Side-chain requirements of a nanobody against ribosomal RNA methyltransferase D

An arginine projecting from a helix was the most distinctive residue of the site studied on ribosomal RNA small subunit methyltransferase D from Cellvibrionales. Beside it lay a strand bearing a glutamate, and beyond that a hydrophobic patch. All structures and binding outcomes described here were computed, and none was measured experimentally.

Target sequence: MKTSNRIRIIGGHWRSRHLRFAPTKSLRPSGDRTRERVFNWLREKIIGAQCIDLFAGSGALAFEALSRGAKSCLAVDNDPQTIGWLRYNSNRLRAQNLTIVESDSCLLVAKPPMQPANIVFLDPPFNTYSITELCQELETQQWLLPEAMIYVESSRTEADLCTPENWMLWRHKITGRVDIRLYRRSGTKP

Starting nanobody: QVQLVESGGGLVQAGGSLRLSCAASGYTGSIKAAGWFRQAPGKEREGVAAMLFILGFTLYADSVKGRFTISRDKGKNTVYLQMDSLKPEDTATYYCAAGTTVSLRDHYDQWGQGTQVTVSS

Residues are numbered sequentially along each chain, without an antibody numbering scheme. In the starting design, the binder's CDR3 loop surrounded that arginine, Arg87, with Thr101, His107 and Asp109. Binder Val102 paired its backbone with the target strand, while Ser103 and Arg105 engaged target Glu102. From CDR2, Leu55 and Phe57 covered the hydrophobic patch, and from CDR1, Lys32 hydrogen-bonded to the backbone of target Gln96 and Leu98.

The first variant introduced T100D into CDR3, and the predicted outcome was essentially no change. The threonine had only grazed target Thr99 and Ile100, whereas the aspartate formed a salt bridge with Arg87. However, binder His107 lost a hydrogen bond to the same arginine, so one polar contact may simply have replaced another. The mutation was not kept.

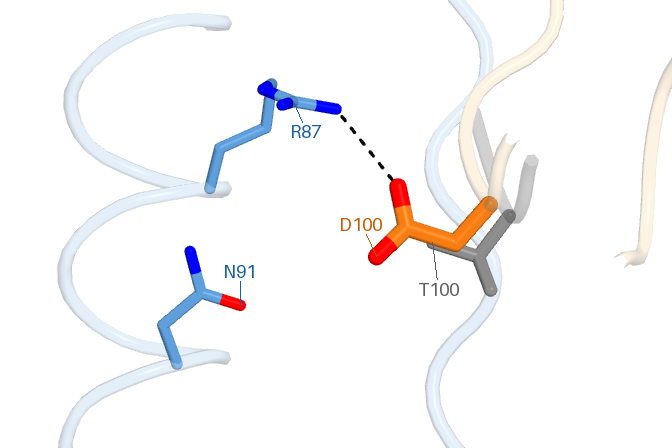
T100D with target Arg87 and Asn91, showing the old side chain in gray, the new one in orange and target residues in blue. In every panel, a dashed line is a polar contact in that particular model; a bond that most other predictions lack is treated as absent in the text.

When F57N was made in CDR2, the binder was predicted to bind worse. The phenylalanine had rested against target Val101, Ser103 and Leu108, and with asparagine the binder could not be placed reliably. A small polar amide was probably a poor substitute on this largely nonpolar surface, and phenylalanine was retained.

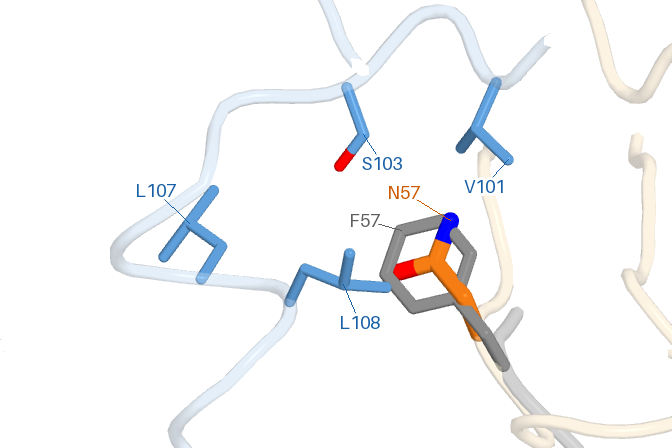
F57N with target Val101, Ser103, Leu107 and Leu108.

In the presence of T101I and H107R, both in CDR3, predicted binding appeared greatly enhanced. Isoleucine lay against target Arg87 and Ile100 as threonine had, but offered a wholly nonpolar surface. Arginine gave up the histidine's hydrogen bonds to Arg87 and kept its contact with Ile83, while adding a hydrogen bond to the backbone of Pro80 and a salt bridge with Glu102. These gains may have offset its proximity to the like charge of Arg87. The two contributions could not be separated, and the pair was carried forward.

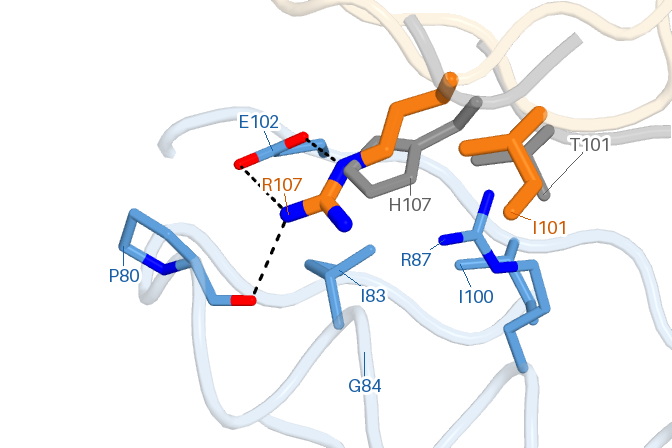
T101I and H107R with target Pro80, Ile83, Arg87, Ile100 and Glu102.

The binder bearing D106E outperformed the best design so far in the predictions. Neither acidic side chain at this CDR3 position touched the target consistently, so the contacts did not explain the gain. Glu106 was kept.

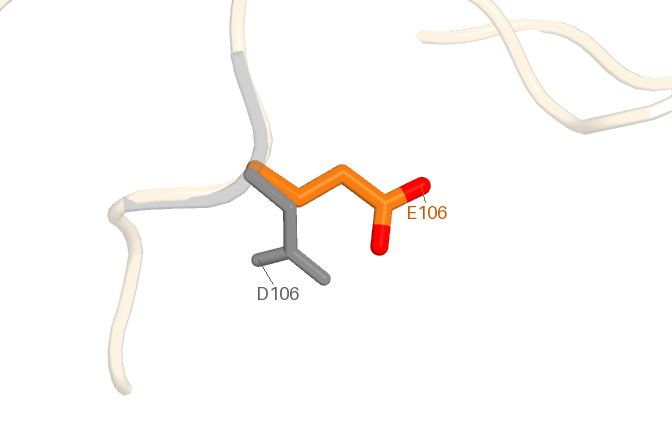
D106E, with no target residue close enough to be drawn.

With I54V in CDR2, the computed outcome was a decline. Isoleucine had brushed target Thr99 and Met114, and the shorter valine brushed Met114 and Gln115. Such marginal contacts offered little explanation, and isoleucine stayed.

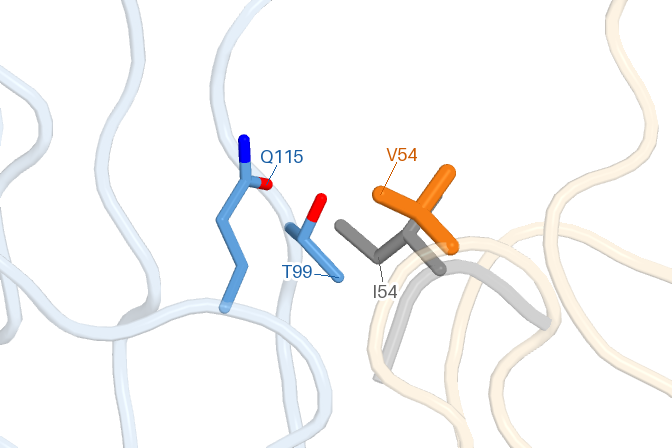
I54V with target Thr99 and Gln115.

Once L52Y was made in CDR2, the binder was expected to bind far worse. The leucine had sat against target Thr99, but the tyrosine variant had no dependable binding orientation. The larger ring may not have fitted against the strand, and it was discarded.

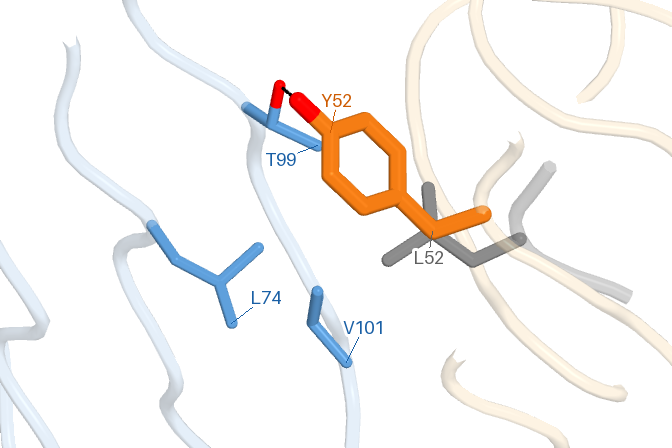
L52Y with target Leu74, Thr99 and Val101.

With F57Y present, modelled binding appeared diminished. The ring kept its contact with target Leu108 but left Val101 and Ser103 for Leu74, Pro113 and Trp143. Binder Leu55 meanwhile gained a backbone hydrogen bond with target Met114 and a contact with Gln115. The added hydroxyl thus seemed to shift CDR2 unprofitably. Together with the asparagine result, this suggested that position 57 suited a nonpolar ring, and phenylalanine remained.

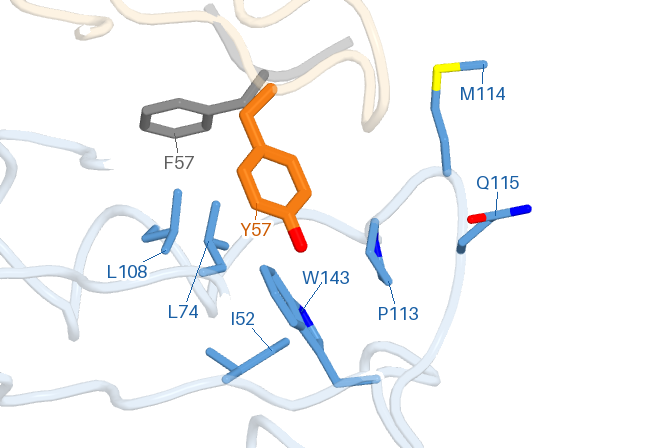
F57Y with target Leu74, Leu108, Pro113, Met114, Gln115 and Trp143.

The variant combining I101Q and R107Y was predicted to underperform the best design so far by a wide margin. No convincing complex emerged to compare with the earlier one, in which binder Ile101 touched target Ile83, Arg87 and Ile100, and Arg107 bridged Pro80 and Glu102. Either the added polarity at 101 or the lost charge at 107 could have been responsible, and both mutations were dropped.

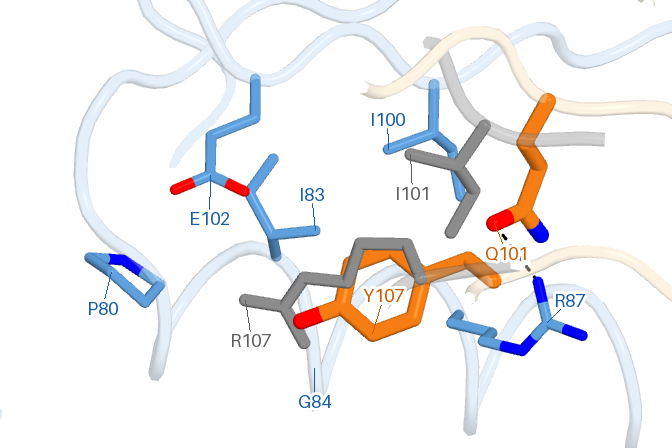
I101Q and R107Y with target Pro80, Ile83, Arg87, Ile100 and Glu102.

R107K was then introduced alone, and the predicted outcome was a steep decline. Although lysine preserved the charge, the binder's placement became uncertain. Arginine's broad guanidinium group can donate hydrogen bonds in several directions, which plausibly let it hold the target's Pro80 backbone and Glu102 together. Arginine was retained.

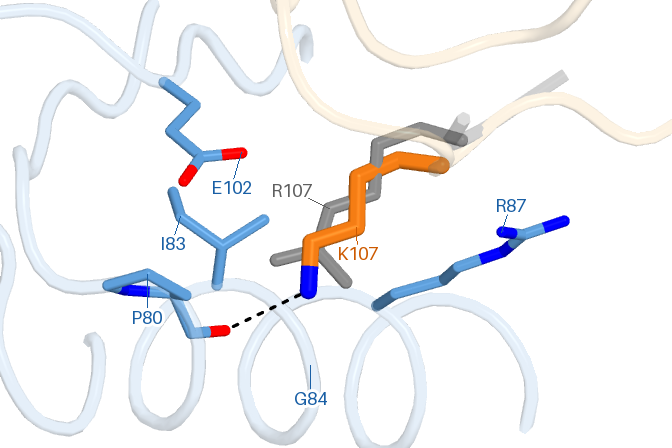
R107K with target Pro80, Ile83, Arg87 and Glu102.

When I101V was made, the binder was predicted to bind much worse. Valine still met target Arg87 and Ile100 but no longer reached Ile83. Since valine resembles the original threonine in size, isoleucine's extra carbon appeared to matter for filling the space between helix and strand. Isoleucine was kept.

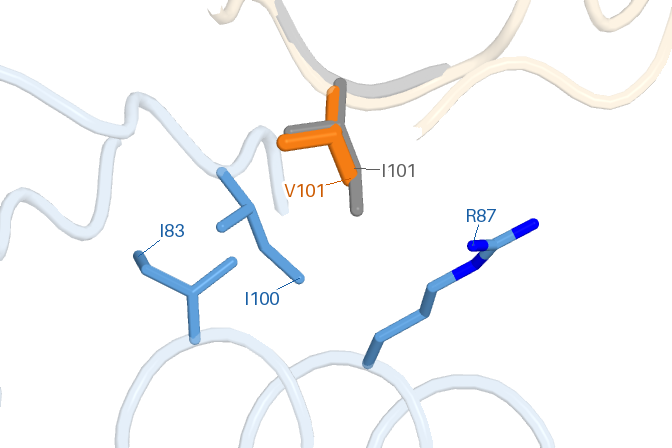
I101V with target Ile83, Arg87 and Ile100.

In the presence of S103F in CDR3, computed binding appeared sharply diminished. The serine had nestled against target Glu102 and hydrogen-bonded to it, whereas the variant lacked a credible bound arrangement. Phenylalanine has no hydroxyl to offer and may also have crowded the carboxylate, so serine stayed.

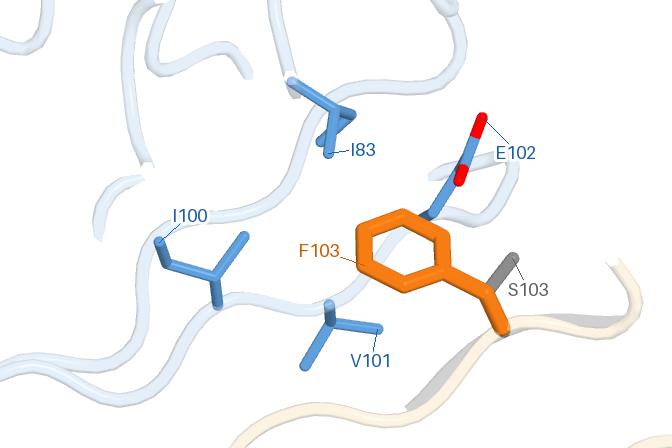
S103F, laid onto the earlier design's pose, with target Ile83, Ile100, Val101 and Glu102.

The binder bearing L52Q and L55M in CDR2 fell far below the best design so far in predicted binding. Glutamine kept the contact with target Thr99, added a hydrogen bond to it and touched Leu74. Methionine left Leu74 for target Ile52, Gln115 and Ala117, forming a backbone hydrogen bond with Gln115. Binder Lys32 gained contacts with target Ala95 and Gln96, while Phe57 lost target Ser103. The new contacts may have reflected a less favorable seating of the loops, although neither mutation could be blamed alone. Neither was kept.

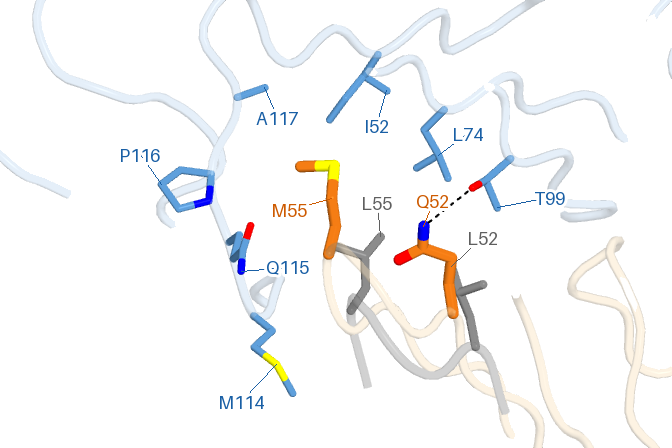
L52Q and L55M with target Ile52, Leu74, Thr99, Gln115 and Ala117.

With V102F in CDR3, the predicted outcome was an improvement. Like valine, phenylalanine formed backbone hydrogen bonds with target Ile100 and Glu102 and lay against Val101. The differences arose in CDR2, where binder Phe57 moved from target Val101 and Ser103 to Leu107 and Lys111, Ile54 settled against target Gln115, and Leu52 left target Thr99. The larger ring may have repositioned that loop while preserving the strand pairing. This variant became the best design so far.

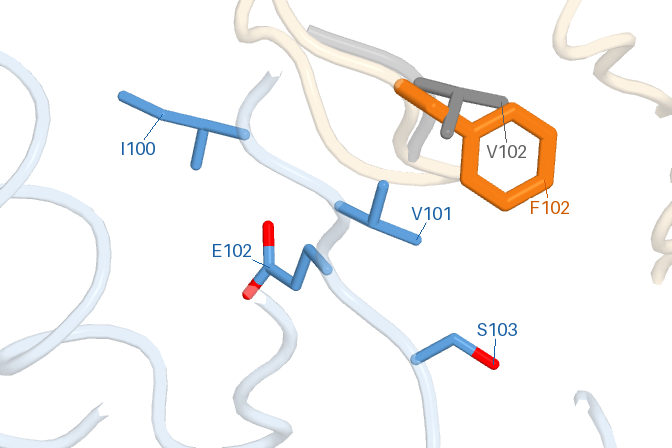
V102F with target Ile100, Val101, Glu102 and Ser103.

When T100S and R107I were made together, the binder was expected to bind far worse. Serine, like threonine, only skimmed target Ile100. Isoleucine lost the arginine's contacts with target Pro80, Ile83 and Glu102, making only a backbone hydrogen bond to Arg87, while binder Leu52 gained a contact with target Val101. The losses at 107 were the likelier cause, though this was not isolated, and the pair was rejected.

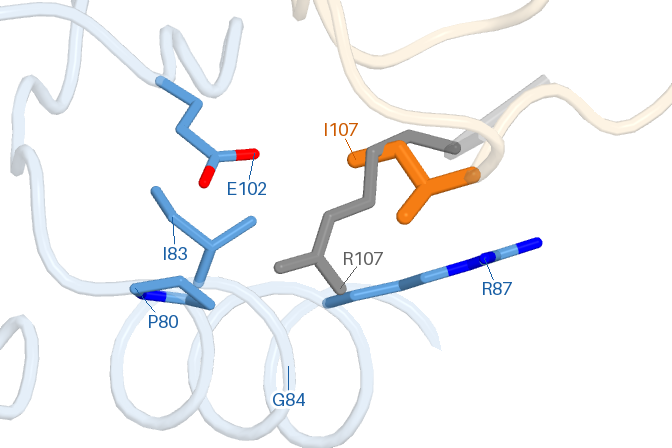
R107I with target Pro80, Ile83, Arg87 and Glu102.

With R107K introduced again, now alongside Phe102, predicted binding appeared greatly diminished. Lysine kept the salt bridge with target Glu102 and hydrogen-bonded to Arg87 through its backbone, but lost Pro80 and Ile83. Elsewhere, binder Ile101 gained contact with target Ile83 and Ile54 lost target Gln115. The salt bridge alone therefore seemed insufficient, and arginine remained.

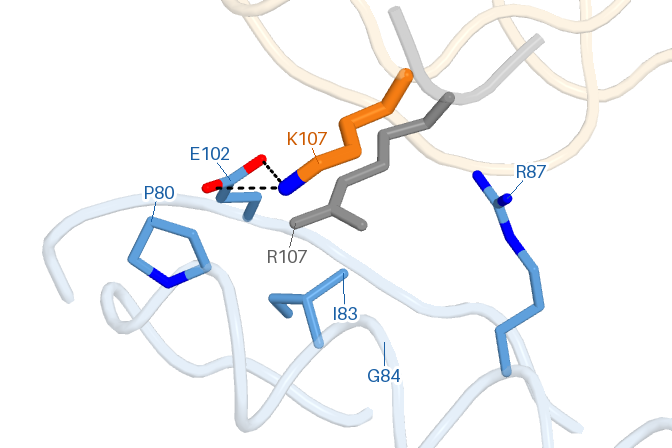
R107K in the Phe102 design, with target Pro80, Ile83, Arg87 and Glu102.

The best design overall carried T101I, V102F, D106E and H107R. It was predicted to bind far better than the starting nanobody, and its interface was modelled with confidence.

Final design: QVQLVESGGGLVQAGGSLRLSCAASGYTGSIKAAGWFRQAPGKEREGVAAMLFILGFTLYADSVKGRFTISRDKGKNTVYLQMDSLKPEDTATYYCAAGTIFSLRERYDQWGQGTQVTVSS

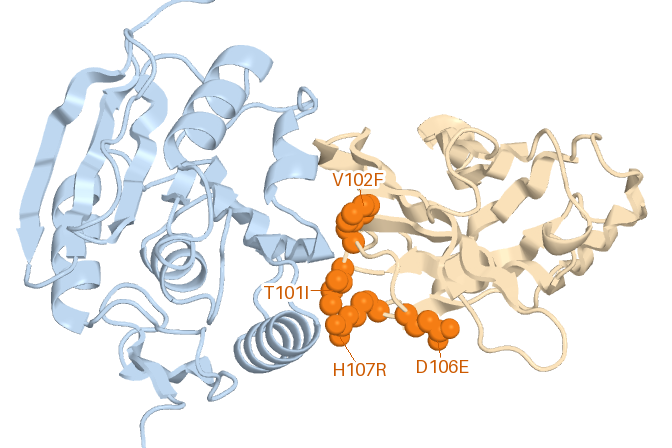
The final complex, with the target in pale blue, the binder in pale orange and the side chains that differ from the start as orange spheres.

For this target, the predictions favored a CDR3 paired with the strand at Ile100 to Glu102. Within that loop they favored isoleucine at binder position 101 against Arg87 and Ile100, phenylalanine at 102 over Val101, and a small hydrogen-bonding serine at 103. Arginine at 107 linked target Pro80, Ile83 and Glu102, and glutamate at 106 helped for reasons the contacts did not reveal. Binder Arg105 and Lys32 supplied further polar contacts but were never varied.

In CDR2, the predictions favored keeping Leu52, Ile54, Leu55 and Phe57, with the last two covering target Leu74, Leu107, Leu108, Pro113 and Trp143. They argued against polar groups at 57, tyrosine at 52, a bulky ring at 103, shortening the isoleucines at 54 and 101, and replacing Arg107 even with lysine. An additional salt bridge to target Arg87 brought no predicted benefit.